Researcher: The target is bacterial peptide deformylase: MGIRNIRKNGDEVLRKKCKPVEKITNRTLQILDDMVDTMYEADGVGLAAPQIGILQKMFVIDVYDGEGVRVFINPEILEMSGSQTGEEGCLSIPGELGEVERANYVKVKALNEKGEEFTLEATELLARAIQHENDHLYGKLFIDNIK

The starting minibinder is: SLEEYKRLFEEIFEAVEKYESYREQMAALRRFAREKAGDEEFLRRAYANLLSIYKNDPEFRRKYRSKAFHFLKAIREAIEELEQ

Predicted starting complex, target first:
Amino acid sequence: MGIRNIRKNGDEVLRKKCKPVEKITNRTLQILDDMVDTMYEADGVGLAAPQIGILQKMFVIDVYDGEGVRVFINPEILEMSGSQTGEEGCLSIPGELGEVERANYVKVKALNEKGEEFTLEATELLARAIQHENDHLYGKLFIDNIK
Amino acid sequence: SLEEYKRLFEEIFEAVEKYESYREQMAALRRFAREKAGDEEFLRRAYANLLSIYKNDPEFRRKYRSKAFHFLKAIREAIEELEQ
Repeated sequence: MGIRNIRKNGDEVLRKKCKPVEKITNRTLQILDDMVDTMYEADGVGLAAPQIGILQKMFVIDVYDGEGVRVFINPEILEMSGSQTGEEGCLSIPGELGEVERANYVKVKALNEKGEEFTLEATELLARAIQHENDHLYGKLFIDNIK
Repeated sequence: SLEEYKRLFEEIFEAVEKYESYREQMAALRRFAREKAGDEEFLRRAYANLLSIYKNDPEFRRKYRSKAFHFLKAIREAIEELEQ
């Protein structure tokens, strides 16, 4: 169980762009495991690698829908449609909430931990979480888009 | 033994599945740990064994990851309350 330090707003790392993961190594898998445990420890529903100081294109999500944790390596949003507006918070901006408009539907392609490509269609909370976490990979925070 | 604890944890995690929502299942695990707060020896042994299983048994971890993690948190919190 490896709990990582969550970087907080004001830290430069949160504003940098991540690089693709070129090879999934044992180190990559350990970072992902630590991200999941760190997310759970902080009672979050998502965590992106830059939030623990790792500038790689990966994030993890568990929206407690019974499907468990989802791992996204090198995610690419292929489609977005619809609209939803709702509250978001971020483990890197503790105590702050904001209303954010997001697409209500997303189609995302990524690799899982085994390096296998998958495509996921998501709506509502899961779609919101994917867009939120994906933004972190490009140095964007939810406070950039508060309505 | 480690195997006896593994069976105990599996029984606990499957018993909470009677609750329809996953969040209610997590709340039940938290409640179970609090009900054992008077038994420090049990809590410490349960924590050590569950942590070992969580770290070293990939199949158990794959199946029970969220329940196991949140139960570990609940047990730790109960132990911390005894130390106050």

All structures and binding changes here are predicted by a computational model, not measured.

In the first trial, does the binder mutation Lys55Asp give tighter or looser binding?

Modeller: Tighter, by prediction. Lys55 only grazes the target's Met1, whereas aspartate hydrogen-bonds to its backbone, which probably helps anchor the end of the target chain. The binder's Tyr22 also gains contact with target Gly66. This design becomes the incumbent, the one later mutations build on.

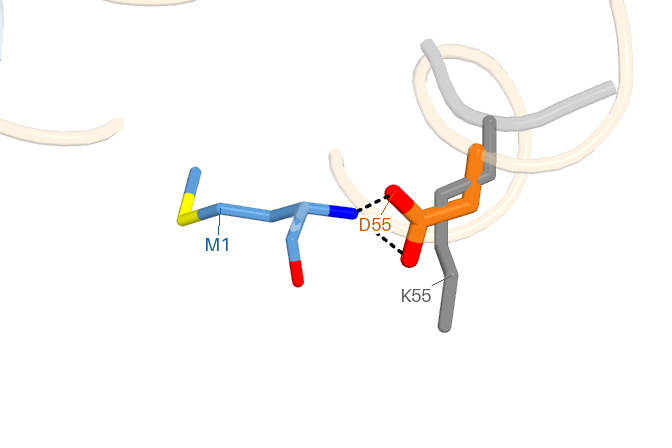
Lys55Asp beside target Met1, with the old side chain gray, the new one orange and target residues blue. Only one of the repeated predictions is pictured each time, with dashes for its possible hydrogen bonds; the text goes by what most predictions agree on, which may be fewer bonds.

Researcher: Is Phe69Thr enhancing, neutral or detrimental?

Modeller: Strongly detrimental to predicted affinity. From helix 4, Phe69 lies against the target's Met1, Ile3, Asp37, Tyr40 and Glu41. Threonine reaches only Tyr40 and Glu41, so it seems too small to cover this patch. Phe69 stays.

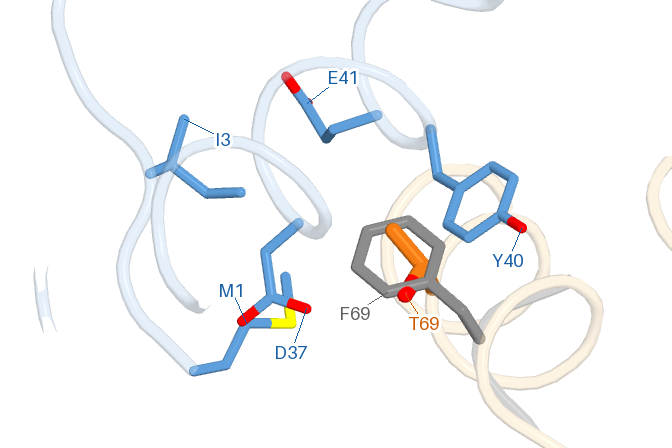
Phe69Thr with target Met1, Ile3, Asp37, Tyr40 and Glu41.

Researcher: Tighter or looser after Ser66Gln?

Modeller: Neither, in the model. Serine touches target Tyr40, and the longer glutamine adds packing on Tyr64 and a hydrogen bond to Asp62. The binder's His70 loses contact with Tyr40, which may offset those gains. The incumbent stands.

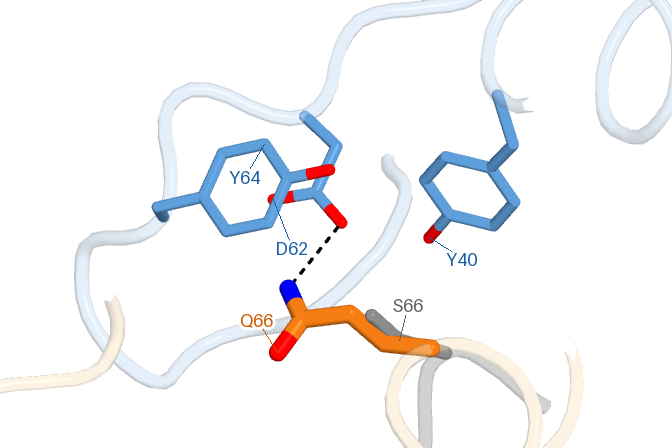
Ser66Gln with target Tyr40, Asp62 and Tyr64.

Researcher: Is the effect of Asp55Phe with His70Trp positive, negative or null?

Modeller: Sharply negative, as computed, with no reliable placement of the binder. Phenylalanine's side chain cannot make aspartate's hydrogen bond to target Met1. Tryptophan may crowd the spot where His70 touches target Tyr40 and hydrogen-bonds to Tyr64. Either could be responsible, and neither is kept.

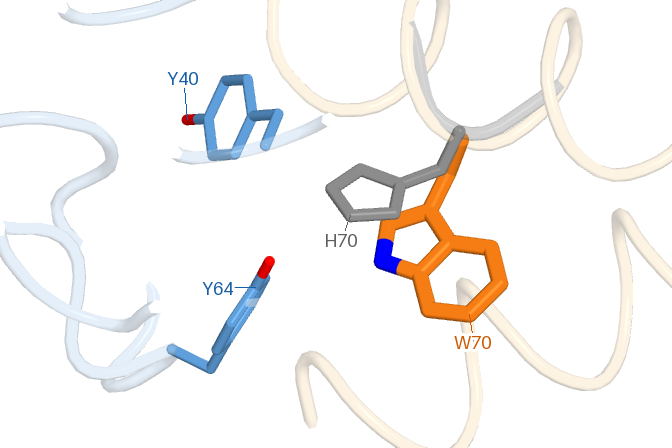
His70Trp laid onto the earlier design's pose, with target Tyr40 and Tyr64.

Researcher: Does Ser66Met bind more tightly or more loosely than the incumbent?

Modeller: It is expected to bind about as well. Methionine extends from target Tyr40 to Tyr64, and the binder's Leu72 picks up target Met1. A flexible nonpolar chain suits aromatic neighbours, but the extra contact brings no clear gain, so serine remains.

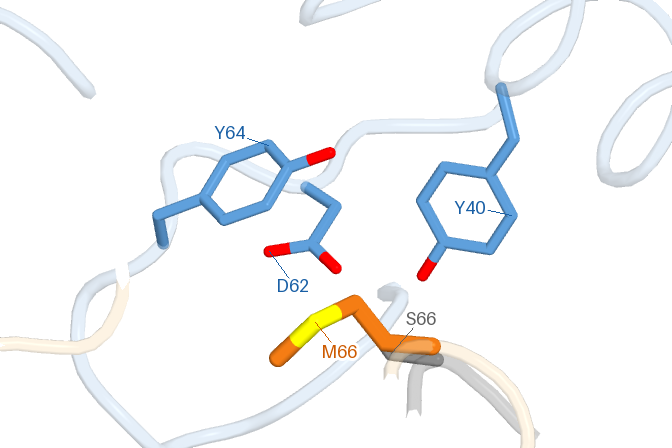
Ser66Met with target Tyr40, Asp62 and Tyr64.

Researcher: How would you classify Arg23Asp, Tyr54His and Lys73Trp together?

Modeller: Very detrimental in the prediction, which finds no convincing complex. In the incumbent, Arg23 rests on target Tyr64, Tyr54 hydrogen-bonds to Asp37, and Lys73 forms a salt bridge with Asp43. Removing two positive charges and adding a negative one plausibly suits this acidic surface poorly, though the mutations cannot be separated. All are dropped.

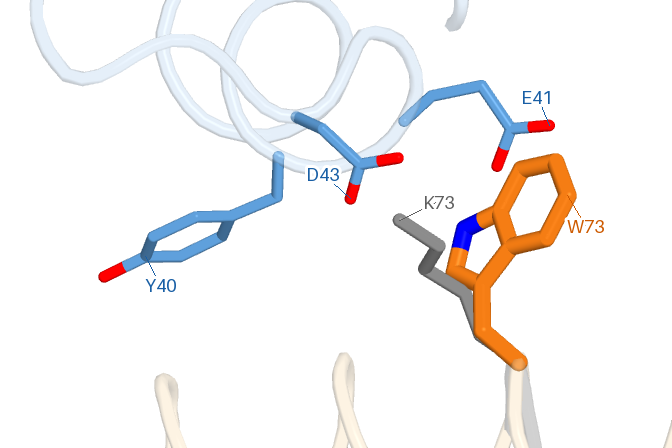
Lys73Trp laid onto the earlier design's pose, with target Tyr40, Glu41 and Asp43.

Researcher: Tighter or looser with Arg23Lys?

Modeller: Neither, really, by prediction. Lysine keeps the charge on helix 2 but loses arginine's packing on target Tyr64, and the binder's Tyr22 leaves target Gly66. Those contacts appear dispensable. The incumbent is unchanged.

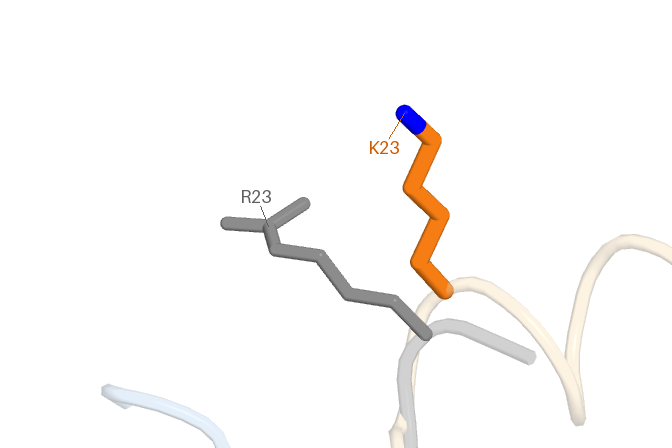
Arg23Lys, with the old binder laid onto the new pose and no target residue near enough to draw.

Researcher: What is the effect of Ser66Arg with Lys73Tyr?

Modeller: The computed effect is heavily negative, and the binder's position becomes uncertain. Tyrosine lacks the charge that pairs Lys73 with target Asp43. Since position 66 accepts glutamine and methionine, I suspect the loss of lysine, but arginine might also fit badly beside target Tyr40. Both are discarded.

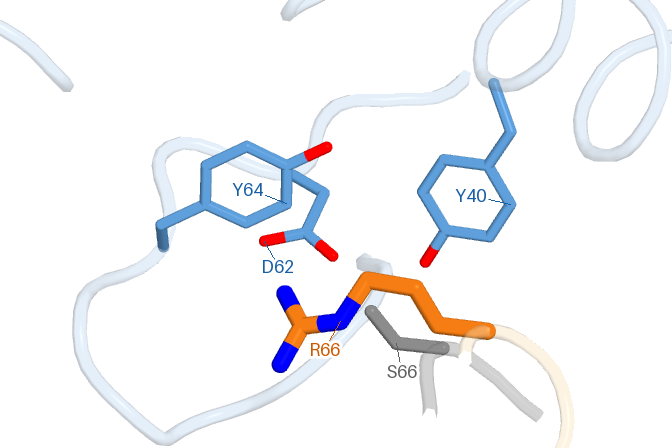
Ser66Arg with target Tyr40, Asp62 and Tyr64.

Researcher: Does Phe69Met with His70Leu bind more tightly or more loosely?

Modeller: Much more loosely, the model predicts. Methionine keeps most of phenylalanine's contacts but misses target Ile3. Leucine still touches target Tyr64, without histidine's hydrogen bond or its contact with Tyr40. The binder's Tyr22 gains a hydrogen bond to target Asp43, yet nonpolar bulk seems a poor substitute for this pair of rings. The incumbent holds.

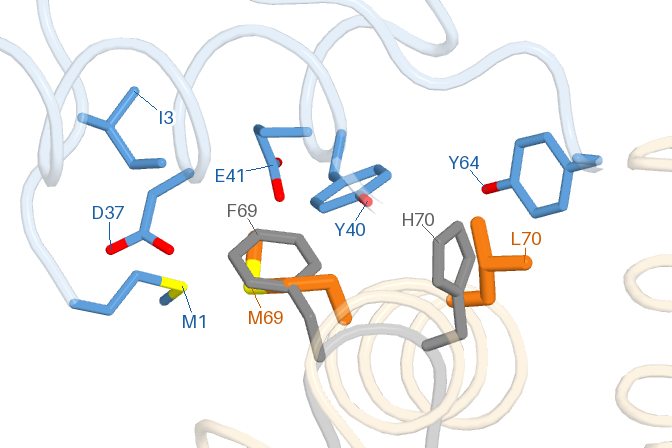
Phe69Met and His70Leu with target Met1, Ile3, Asp37, Tyr40, Glu41 and Tyr64.

Researcher: Enhancing, neutral or detrimental for Leu51Ile with Arg76Leu?

Modeller: Markedly detrimental, as modelled. Isoleucine on helix 3 touches target Met1 just as leucine does, while Leu76 gives up arginine's salt bridge to target Glu41 and makes no lasting contact. The lost charge pair is the likelier cause, although several neighbouring contacts shift too. Neither mutation goes forward.

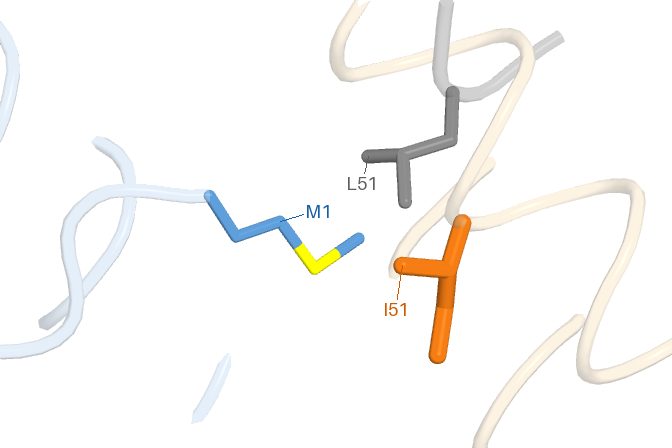
Leu51Ile with target Met1.

Researcher: Tighter or looser after Arg23Tyr, Arg65Met and Ser66Trp?

Modeller: Far looser by prediction, with no dependable docking. Arg65 forms salt bridges with target Asp33 and Asp37, which methionine cannot do. Tryptophan also puts a large rigid ring beside target Tyr40, and tyrosine replaces the arginine on target Tyr64. The lost salt bridges are a plausible cause, but not an isolated one. The incumbent stays.

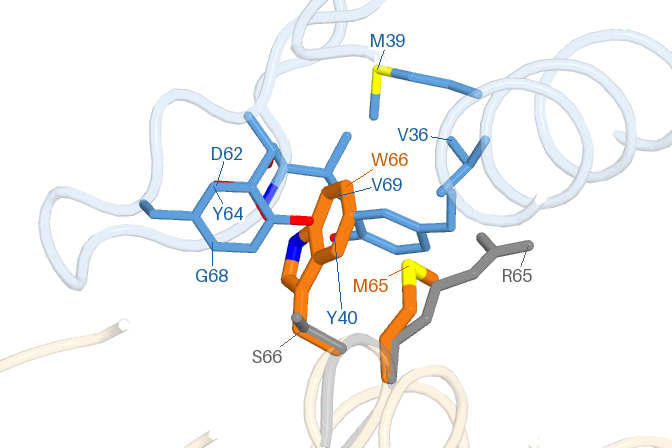
Arg65Met and Ser66Trp laid onto the earlier design's pose, with target residues including Val36, Tyr40, Asp62 and Tyr64.

Researcher: Is Tyr54Lys positive, negative or null?

Modeller: Strongly negative in the model, which can no longer place the binder with confidence. Tyr54 packs against target Met1 and Asp37 and hydrogen-bonds to the latter. Lysine could in principle pair with that aspartate, so the result suggests that the ring and hydroxyl matter more here than positive charge. Tyrosine is retained.

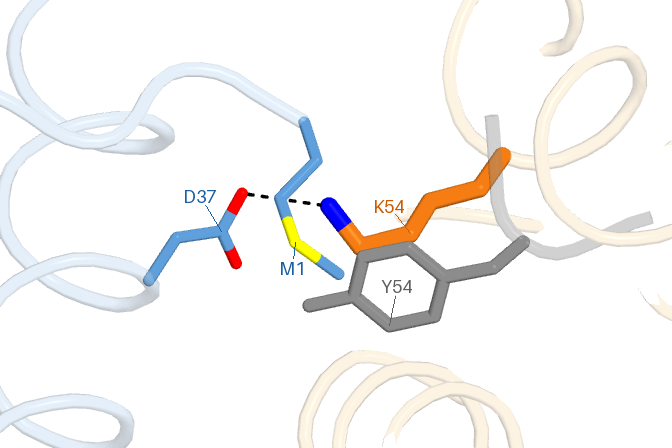
Tyr54Lys with target Met1 and Asp37.

Researcher: How does Glu10Lys with Arg61Lys and Ser66Met compare with the incumbent?

Modeller: It is predicted to bind more tightly. Met66 again spans target Tyr40 and Tyr64, and binder Leu72 meets target Met1, but Ser66Met alone is neutral. Position 61 only brushes target Asp33 before and after, and position 10 on helix 1 makes no steady contact. The contacts don't explain the gain, though a more positive binder may suit the acidic surface. All three enter the new incumbent.

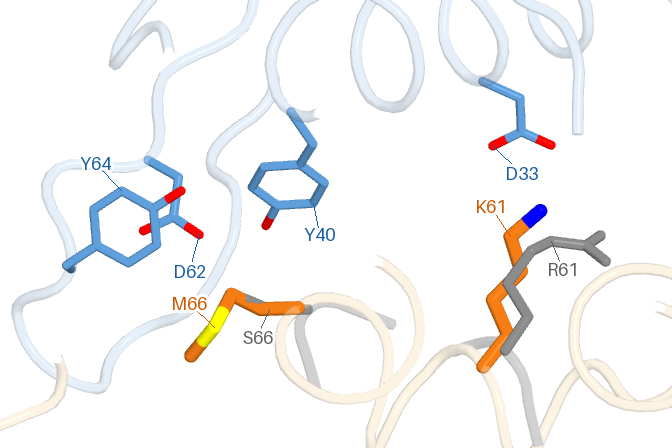
Ser66Met and Arg61Lys with target Asp33, Tyr40, Asp62 and Tyr64.

Researcher: How would you classify Tyr22Pro with Ala78Ile?

Modeller: Enhancing, as computed. Proline keeps tyrosine's contact with target Tyr64 but not Gly66, and the binder's Arg23 and Met26 now settle against Tyr64. Binder Lys73 loses its hydrogen bond to the target's Tyr40 backbone, while position 78 stays out of the interface. Proline often disrupts helices, but here it may let helix 2 sit differently against the target loop. Neither mutation can be credited alone, and both are carried forward.

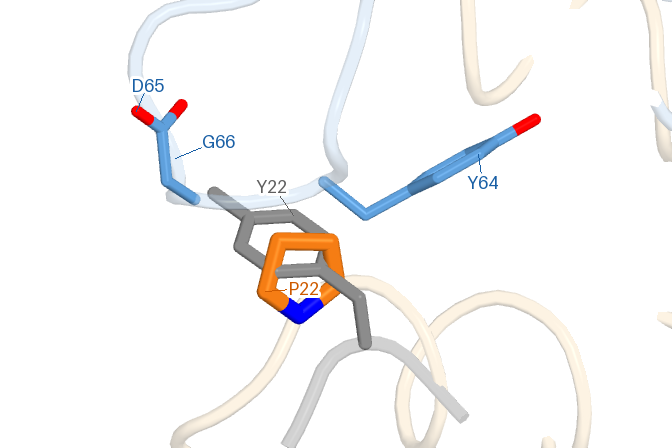
Tyr22Pro with target Tyr64, Asp65 and Gly66.

Researcher: Tighter or looser after Arg23His, Asp55Glu and Phe69Ile?

Modeller: Much looser, by prediction. Glutamate preserves the hydrogen bond to target Met1, but His23 loses target Tyr64, and Ile69 reaches neither Met1 nor Ile3. The binder's His70 also loses its hydrogen bond to Tyr64. Every replacement tried for Phe69 misses Ile3, which points toward that position without proving it responsible here. The incumbent remains.

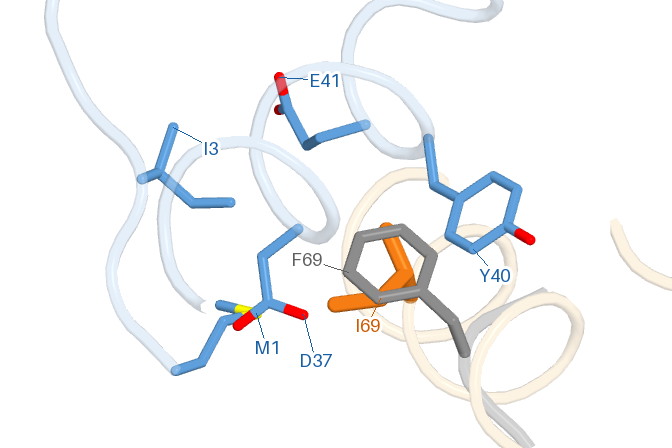
Phe69Ile with target Met1, Ile3, Asp37, Tyr40 and Glu41.

Researcher: What is the effect of Met66Leu with Leu72Ile?

Modeller: Essentially null in the model. Leu66 still lies on target Tyr40 and Tyr64, and Ile72 still touches target Met1, although binder Met26 slips off Tyr64. Both sites seem tolerant of similar nonpolar side chains. The incumbent is kept.

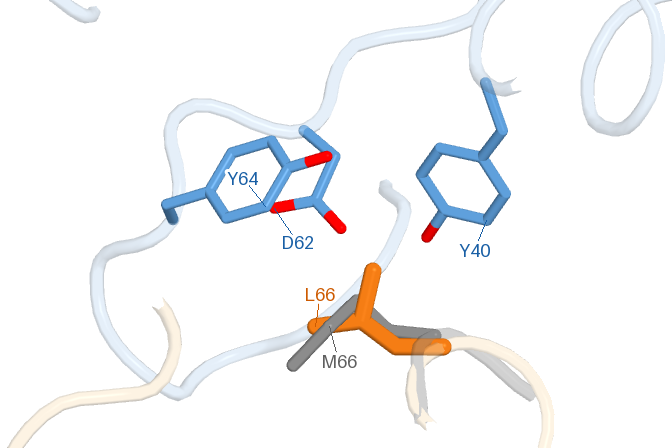
Met66Leu with target Tyr40, Asp62 and Tyr64.

Researcher: Which design is best overall?

Modeller: The one carrying Glu10Lys, Tyr22Pro, Lys55Asp, Arg61Lys, Ser66Met and Ala78Ile. It is predicted to bind far better than the start, with a confidently modelled interface.

Its sequence is: SLEEYKRLFKEIFEAVEKYESPREQMAALRRFAREKAGDEEFLRRAYANLLSIYDNDPEFKRKYRMKAFHFLKAIREIIEELEQ

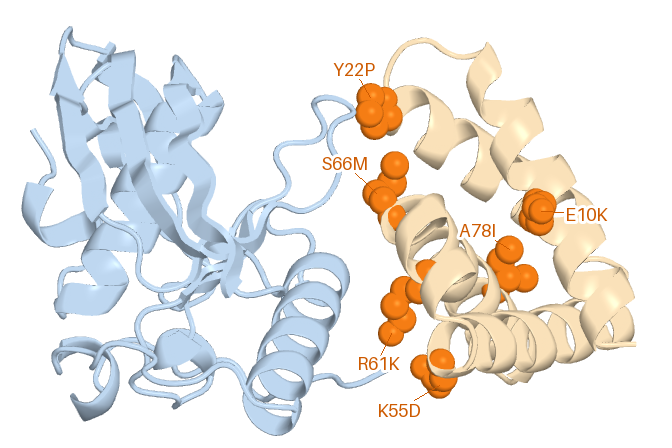
The whole final complex, with the target pale blue, the binder pale orange and side chains that differ from the start as orange spheres.

Researcher: What does this target want from a binder?

Modeller: The predictions favor aromatic packing surrounded by well-placed charges. The clearest requirements on the binder are Phe69, covering the target patch from Met1 and Ile3 to Tyr40 and Glu41, and Tyr54, touching Met1 and hydrogen-bonding to Asp37. Aspartate is preferred over lysine at 55, where it meets the target's Met1 backbone.

Along helix 4, they favor Arg65 against target Asp33 and Asp37, Lys73 against Asp43, Arg76 against Glu41, and His70 hydrogen-bonding to Tyr64, though that evidence comes from combined mutations. Position 66 accepts serine, glutamine, methionine or leucine, and the best design also packs helix 2 against target Tyr64.

The predictions argue against shrinking Phe69, trading Tyr54 for a charge, or replacing the salt-bridging residues with uncharged ones, and an added contact alone need not improve predicted binding.